The target was a DUF6922 domain-containing protein from Actinomycetota.

Target sequence: MKSDSIRAKAIGAGMVPKTIPAGLQPILWSKSIHNIDIKKDKIYIIHQVLSYGSMDDIRLLSRLYSRDEIISIFKNYPKRIYTRPVFLYLRDFLLKIGPVLDEKDYVKNIARPSK

Starting binder: NMSKLEKKIYKKMDKIDERLKMLYLLFNGIDPDDVSEEEEEKLEKEREKHFKEHYEDFEEEVKEEQ

This is the structural model for those sequences.
Amino acid sequence: MKSDSIRAKAIGAGMVPKTIPAGLQPILWSKSIHNIDIKKDKIYIIHQVLSYGSMDDIRLLSRLYSRDEIISIFKNYPKRIYTRPVFLYLRDFLLKIGPVLDEKDYVKNIARPSK
Amino acid sequence: NMSKLEKKIYKKMDKIDERLKMLYLLFNGIDPDDVSEEEEEKLEKEREKHFKEHYEDFEEEVKEEQ
Repeated sequence: MKSDSIRAKAIGAGMVPKTIPAGLQPILWSKSIHNIDIKKDKIYIIHQVLSYGSMDDIRLLSRLYSRDEIISIFKNYPKRIYTRPVFLYLRDFLLKIGPVLDEKDYVKNIARPSK
Repeated sequence: NMSKLEKKIYKKMDKIDERLKMLYLLFNGIDPDDVSEEEEEKLEKEREKHFKEHYEDFEEEVKEEQ
């Protein structure tokens, strides 16, 4: 995706519908779907779908953002919301970024440190 | 002859694996409805590897949900 110009106008502007289906609202709990902007909220959307999304949510994600864009967001804007198995799979197998990304920046505080 | 806990752990892993498989397929431009036997075998090997490496993490998650 060359620029992020695909987003509709932000808050209170146009009548052009967003392409975010209402079915995503359960995993986008920090914001009403009516106030979510595909472009302004992409960091939030990408992380929520990667961590919690159903197969339908993941299919939508791939239509909204390119692979390179998802990798860039995951790499450059870490969020501590992942379980360790999901993070390592994403980092090492799916996105092939490698150990430069530290799990402490991504794995939520699950309470039991490794031995 | 799996224990009740083991069955819950495998169910948890299978659910996560379905999501990660979907991500892999879409990121590589593979139609999820037309996956070759070779690609399925690769995905199954990665599933088994991931399960072995992270069994204790899945077990901890299941115990915390109870």

Every structure and every effect on binding described here was predicted by computer rather than measured.

The first candidate was I16P, in the binder's first helix, where Ile16 rested against the target's Val86. Predicted affinity dropped. No reliable bound structure emerged, probably because proline lacks the backbone NH a helix needs and offers less side chain for packing. The starting design remained the current lead.

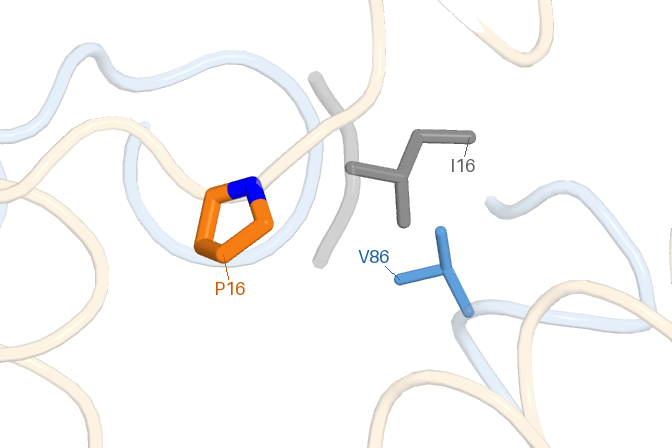
I16P overlaid on the earlier pose beside target Val86, with the old side chain gray, the new one orange and target residues blue. Only one of the repeated predictions is pictured each time, with dashes for its possible hydrogen bonds; only those that persist from model to model count as bonds in the text.

R19K changed a first-helix arginine that hydrogen-bonded to the backbone of target Leu50 and Ser51. Modelled binding held steady. Lysine kept both bonds and also lay against Gly53, Ser54 and Ile58, so either positive side chain seemed able to serve those backbone oxygens. The swap was not kept.

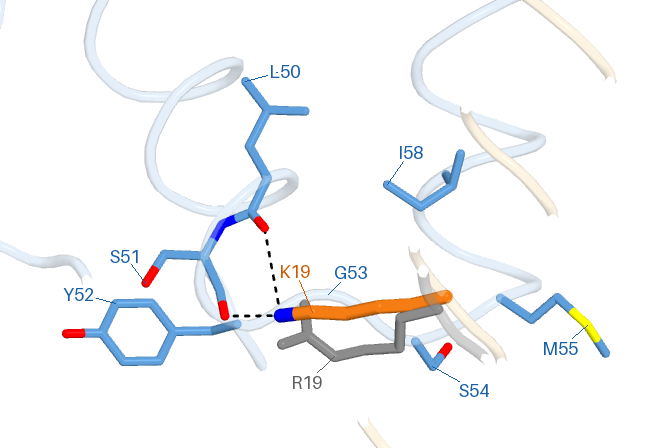
R19K with the target stretch from Leu50 to Met55, plus Ile58.

E18W replaced the neighbouring glutamate, which only grazed target Met55. The expected effect was weaker binding, and the complex could not be modelled with confidence. Such a marginal contact explained little, though a bulky indole may have been hard to accommodate there.

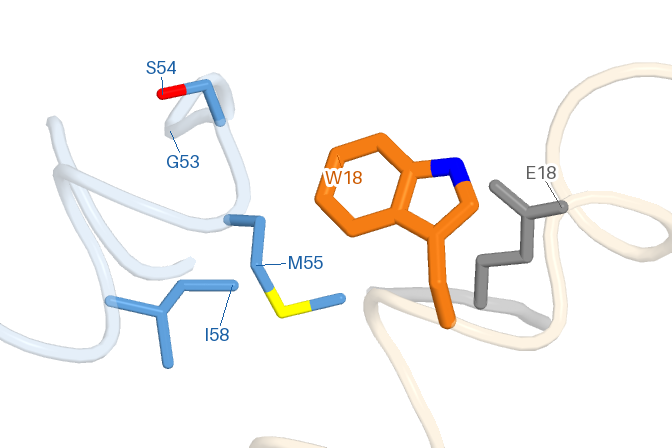
E18W near target Gly53, Ser54, Met55 and Ile58.

F27E came at the far end of the first helix, where Phe27 sat against the target's Arg67, Ile70, Leu94 and Leu95. Its computed binding was judged worse than the current lead's, with no trustworthy placement. Pushing a carboxylate into a mostly greasy patch was presumably costly, even with an arginine nearby.

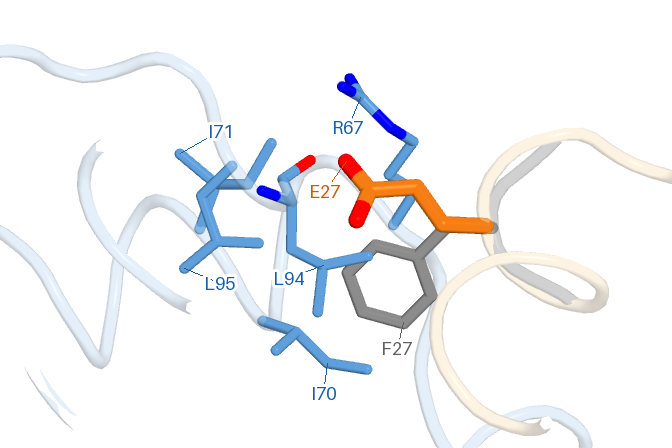
F27E overlaid on the earlier pose among target Arg67, Ile70, Ile71, Leu94 and Leu95.

F27N put a neutral amide in place of the same ring. In the prediction, this candidate seemed to bind less strongly than the current lead, and its placement was also uncertain. Charge alone therefore could not explain both results, and the patch apparently preferred a nonpolar partner.

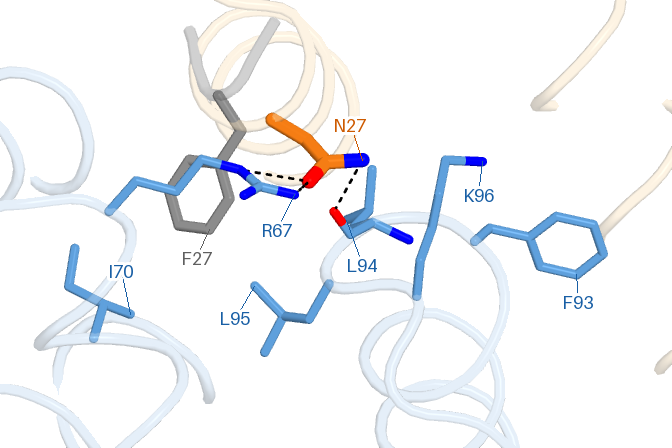
F27N with target Arg67, Ile70 and Phe93 through Lys96.

Next came M22Y, at a first-helix methionine lying across target Met55, Ile58 and Arg59. Predicted affinity improved. Tyrosine kept all three contacts and added a hydrogen bond to Arg59, although binder Tyr24 lost touch with Leu94. A ring with a polar tip plausibly suited this partly greasy, partly charged surface. This became the current lead.

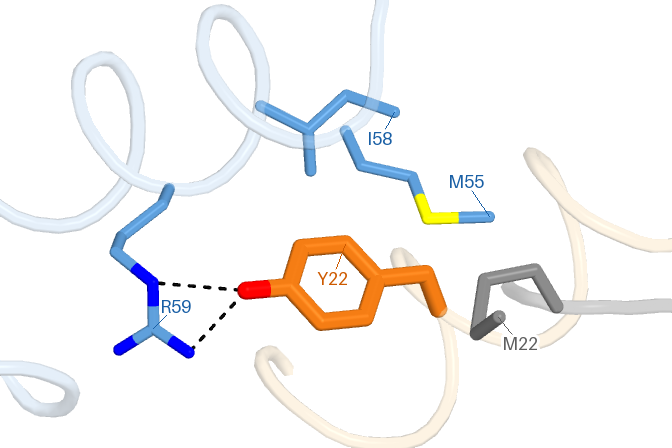
M22Y against target Met55, Ile58 and Arg59.

Y22K then exchanged that tyrosine, with its packing and its bond to Arg59, for lysine. Modelled binding fell sharply, and no dependable complex was found. Lysine probably covered Met55 and Ile58 poorly while bringing a positive charge up against Arg59.

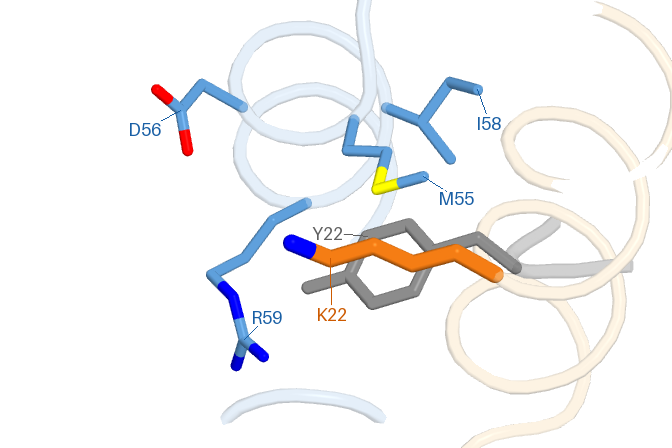
Y22K overlaid on the earlier pose near target Met55, Asp56, Ile58 and Arg59.

D57F moved to the second helix, where Asp57 touched target Arg84 and Pro85 and formed a salt bridge with the arginine. The expected effect was much weaker binding. The model gave no convincing arrangement, but phenylalanine could not have kept the charge pairing, a likely source of the loss.

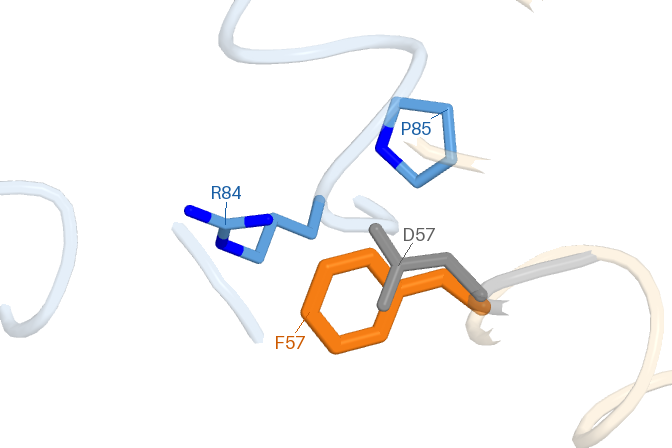
D57F overlaid on the earlier pose beside target Arg84 and Pro85.

The next candidate combined D17F, F27L and H54V. In the current lead, first-helix Asp17 had no consistent contact, Phe27 packed into its patch and had a backbone hydrogen bond with target Arg67, and second-helix His54 touched Pro85 and Leu88. Computed binding was judged better, and all three swaps were carried forward.

Phe17 now leaned on target Tyr89, Leu27 on Ser62 and Ile70, and Val54 on Pro85. Binder Arg19 gained a hydrogen bond to the Gly53 backbone, while binder Glu61 left Thr83. The new aromatic contact was an appealing explanation, but this candidate could not separate the three contributions.

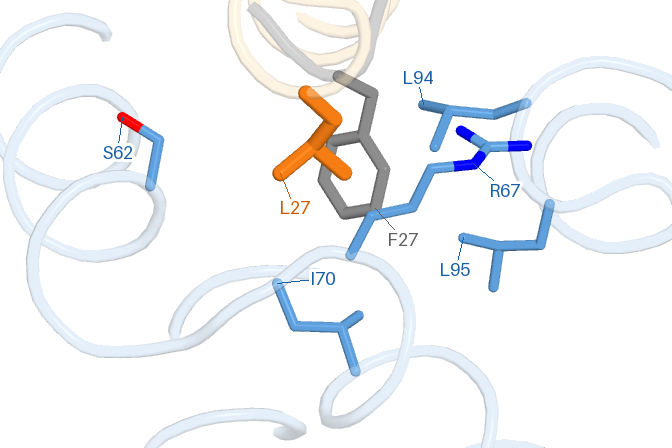
F27L, one of the three swaps, with target Ser62, Arg67, Ile70, Leu94 and Leu95.

Y24V shrank a first-helix residue that touched target Phe93. The variant was predicted to bind about as strongly as the current lead. Valine reached Tyr89, Phe93 and Leu94, and binder His50 picked up Phe93 as binder Leu43 lost it. A smaller nonpolar group apparently sufficed, but Tyr24 stayed.

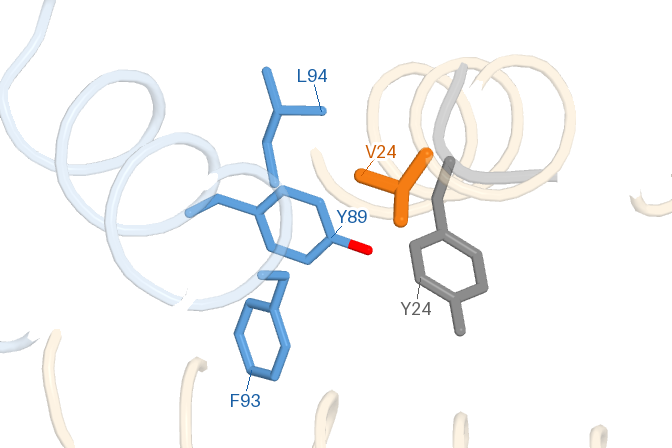
Y24V with target Tyr89, Phe93 and Leu94.

Y22M undid an earlier swap, removing a tyrosine that packed against target Met55 and Ile58 and hydrogen-bonded to Arg59. Predicted affinity was maintained. Methionine touched Met55 and Arg59 without that bond, suggesting that tyrosine's earlier advantage depended on the surrounding design. The current lead kept Tyr22.

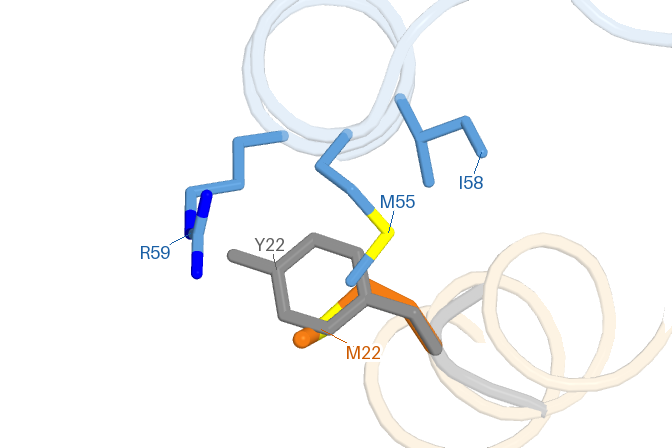
Y22M beside target Met55, Ile58 and Arg59.

L27F was another reversal, at the leucine touching target Ser62 and Ile70. Modelled binding held. The ring contacted Arg67, Ile70, Ile71, Leu94 and Leu95, while binder Arg19 lost a bond to the Val49 backbone and binder Leu20 left Val86. Wider contact brought no net gain, and the tie suggested F27L had not driven the triple swap's improvement. Leu27 stayed.

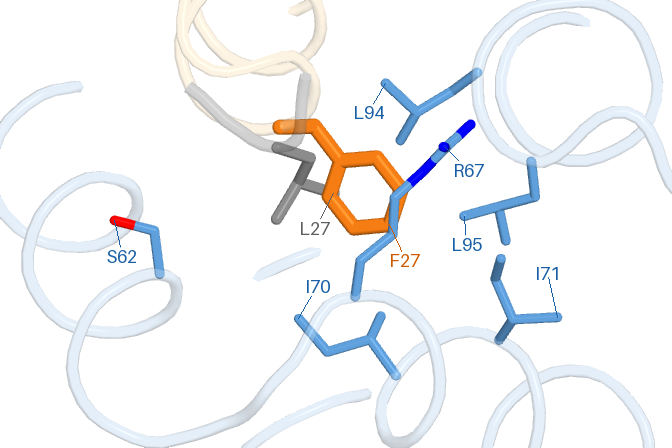
L27F among target Ser62, Arg67, Ile70, Ile71, Leu94 and Leu95.

H50Q altered a second-helix histidine resting on target Tyr89. The expected effect was stronger binding. Glutamine touched both Tyr89 and Phe93, though binder Leu20 lost Val86. Its flexible, neutral side chain may have fitted along the two rings more easily. This candidate became the current lead.

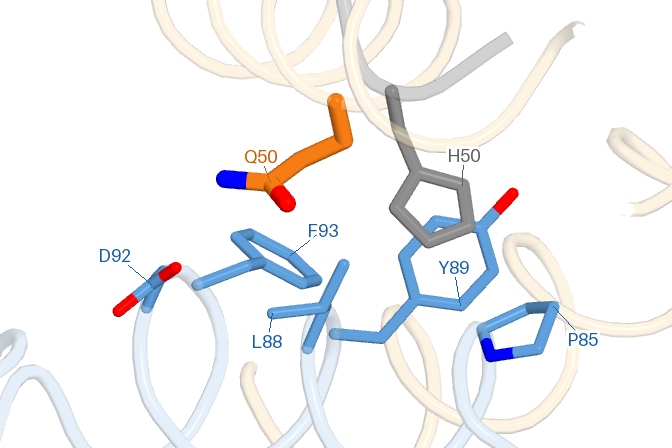
H50Q with target Pro85, Leu88, Tyr89, Asp92 and Phe93.

Q50E turned that glutamine between Tyr89 and Phe93 into its charged counterpart. Computed binding was judged far worse. Glutamate held on to Tyr89 but lost Phe93. Since the two side chains are nearly the same shape, charge was the likely cause, whether through partial burial against the rings or repulsion from target Asp92.

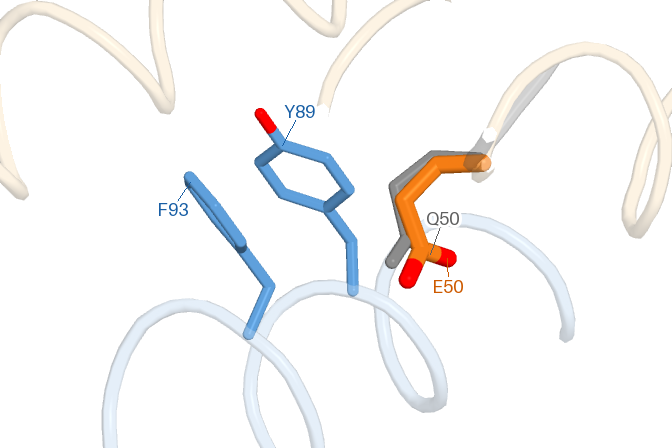
Q50E beside target Tyr89 and Phe93, with the old binder overlaid on the new pose.

R19K was then tried on the current lead, where Arg19 simply packed against target Ile58. The variant was predicted to bind more strongly, and it was adopted. Lysine hydrogen-bonded to the Gly53 backbone and touched Met55 and Ile58. Binder Leu20 gained Phe93, while binder Tyr22 lost Ile58. The same swap had been neutral when arginine already made backbone bonds, so lysine may have helped here by restoring one.

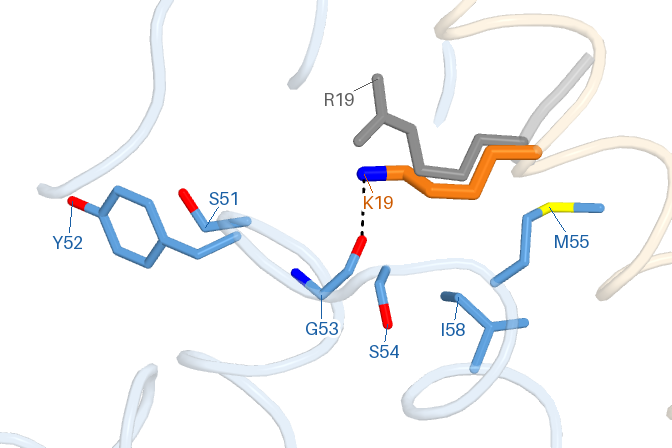
R19K with the target stretch from Ser51 to Met55, plus Ile58.

F17E replaced the binder ring that by now lay against both target Tyr89 and Phe93. Predicted affinity worsened greatly, and no credible complex was obtained. These aromatics apparently favored a nonpolar neighbour over an acid, which supported a role for Phe17 in the triple swap.

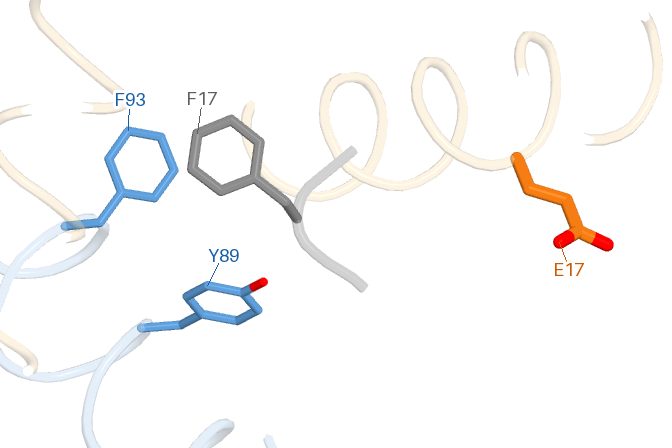
F17E overlaid on the earlier pose next to target Tyr89 and Phe93.

E46P changed a second-helix glutamate that leaned on target Phe93. Modelled binding became much poorer. Proline made no lasting contact, binder Gln50 lost Phe93, binder Leu23 lost Leu94, and binder Met13 lost a backbone hydrogen bond with Tyr89. A new backbone bond between binder Glu53 and Arg84 did not compensate. Such scattered changes suggested a distorted helix.

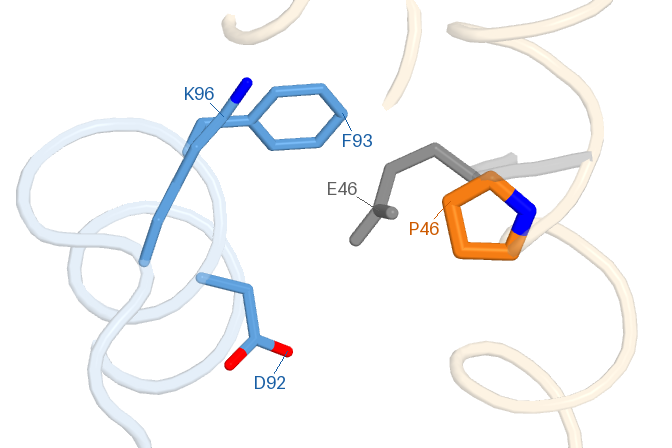
E46P near target Asp92, Phe93 and Lys96.

L27I substituted an isomer for the leucine then touching target Ser62, Arg67 and Ile70. The expected effect was far weaker binding. Isoleucine touched Arg67 and Leu94 instead. Binder Tyr22 regained Ile58 and binder Asn28 bonded to Arg67, but binder Leu20 and Lys21 both left Phe93, and the bond between binder Met13 and Tyr89 disappeared. Branching close to the backbone, which neither leucine nor phenylalanine has, may have shifted the helix.

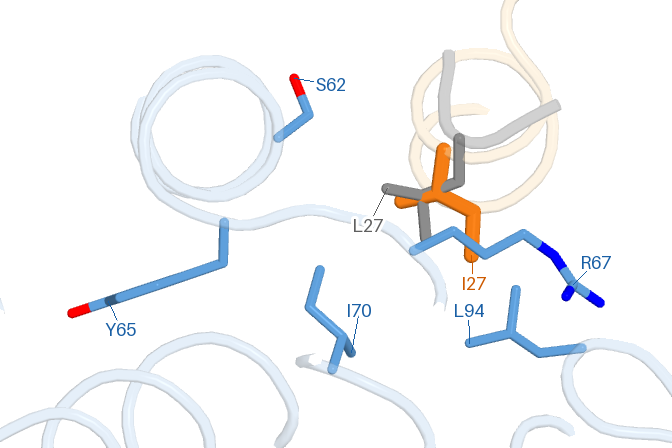
L27I with target Ser62, Tyr65, Arg67, Ile70 and Leu94.

The best design overall carried D17F, R19K, M22Y, F27L, H50Q and H54V. It had a confidently modelled interface and was predicted to bind far better than the starting binder.

Final binder: NMSKLEKKIYKKMDKIFEKLKYLYLLLNGIDPDDVSEEEEEKLEKEREKQFKEVYEDFEEEVKEEQ

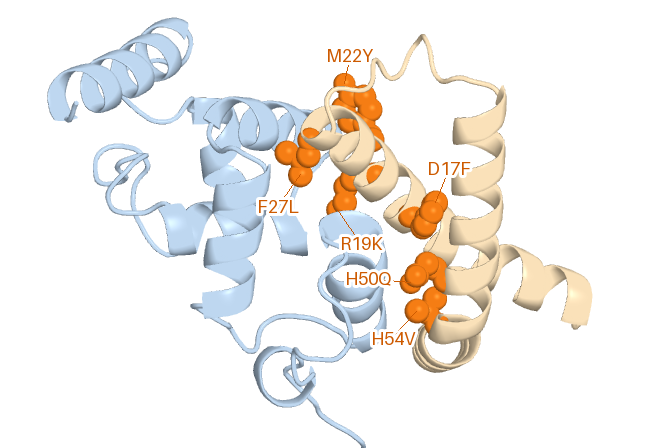
The final complex, with the target pale blue, the binder pale orange and side chains changed from the start as orange spheres.

Taken together, the predictions favored covering the target's Tyr89 and Phe93 from both helices, with an aromatic at binder position 17, a neutral glutamine at 50, and a nonpolar residue at 24, where tyrosine and valine tied. Binder Ile16, Leu20 and Leu23 supplied further greasy packing, and Val54 and Phe58 covered target Pro85, although of these only Ile16 was tested on its own.

Toward the target's Met55, Ile58 and Arg59, the models preferred tyrosine or methionine at 22, alongside a lysine at 19 able to reach the backbone around Gly53. The patch around target Ile70 suited leucine or phenylalanine at 27, and target Arg84 appeared to want the acid at 57.

The predictions argued against proline at helical positions 16 and 46, glutamate at 17, 27 or 50, lysine at 22, tryptophan at 18, phenylalanine at 57, and asparagine or isoleucine at 27.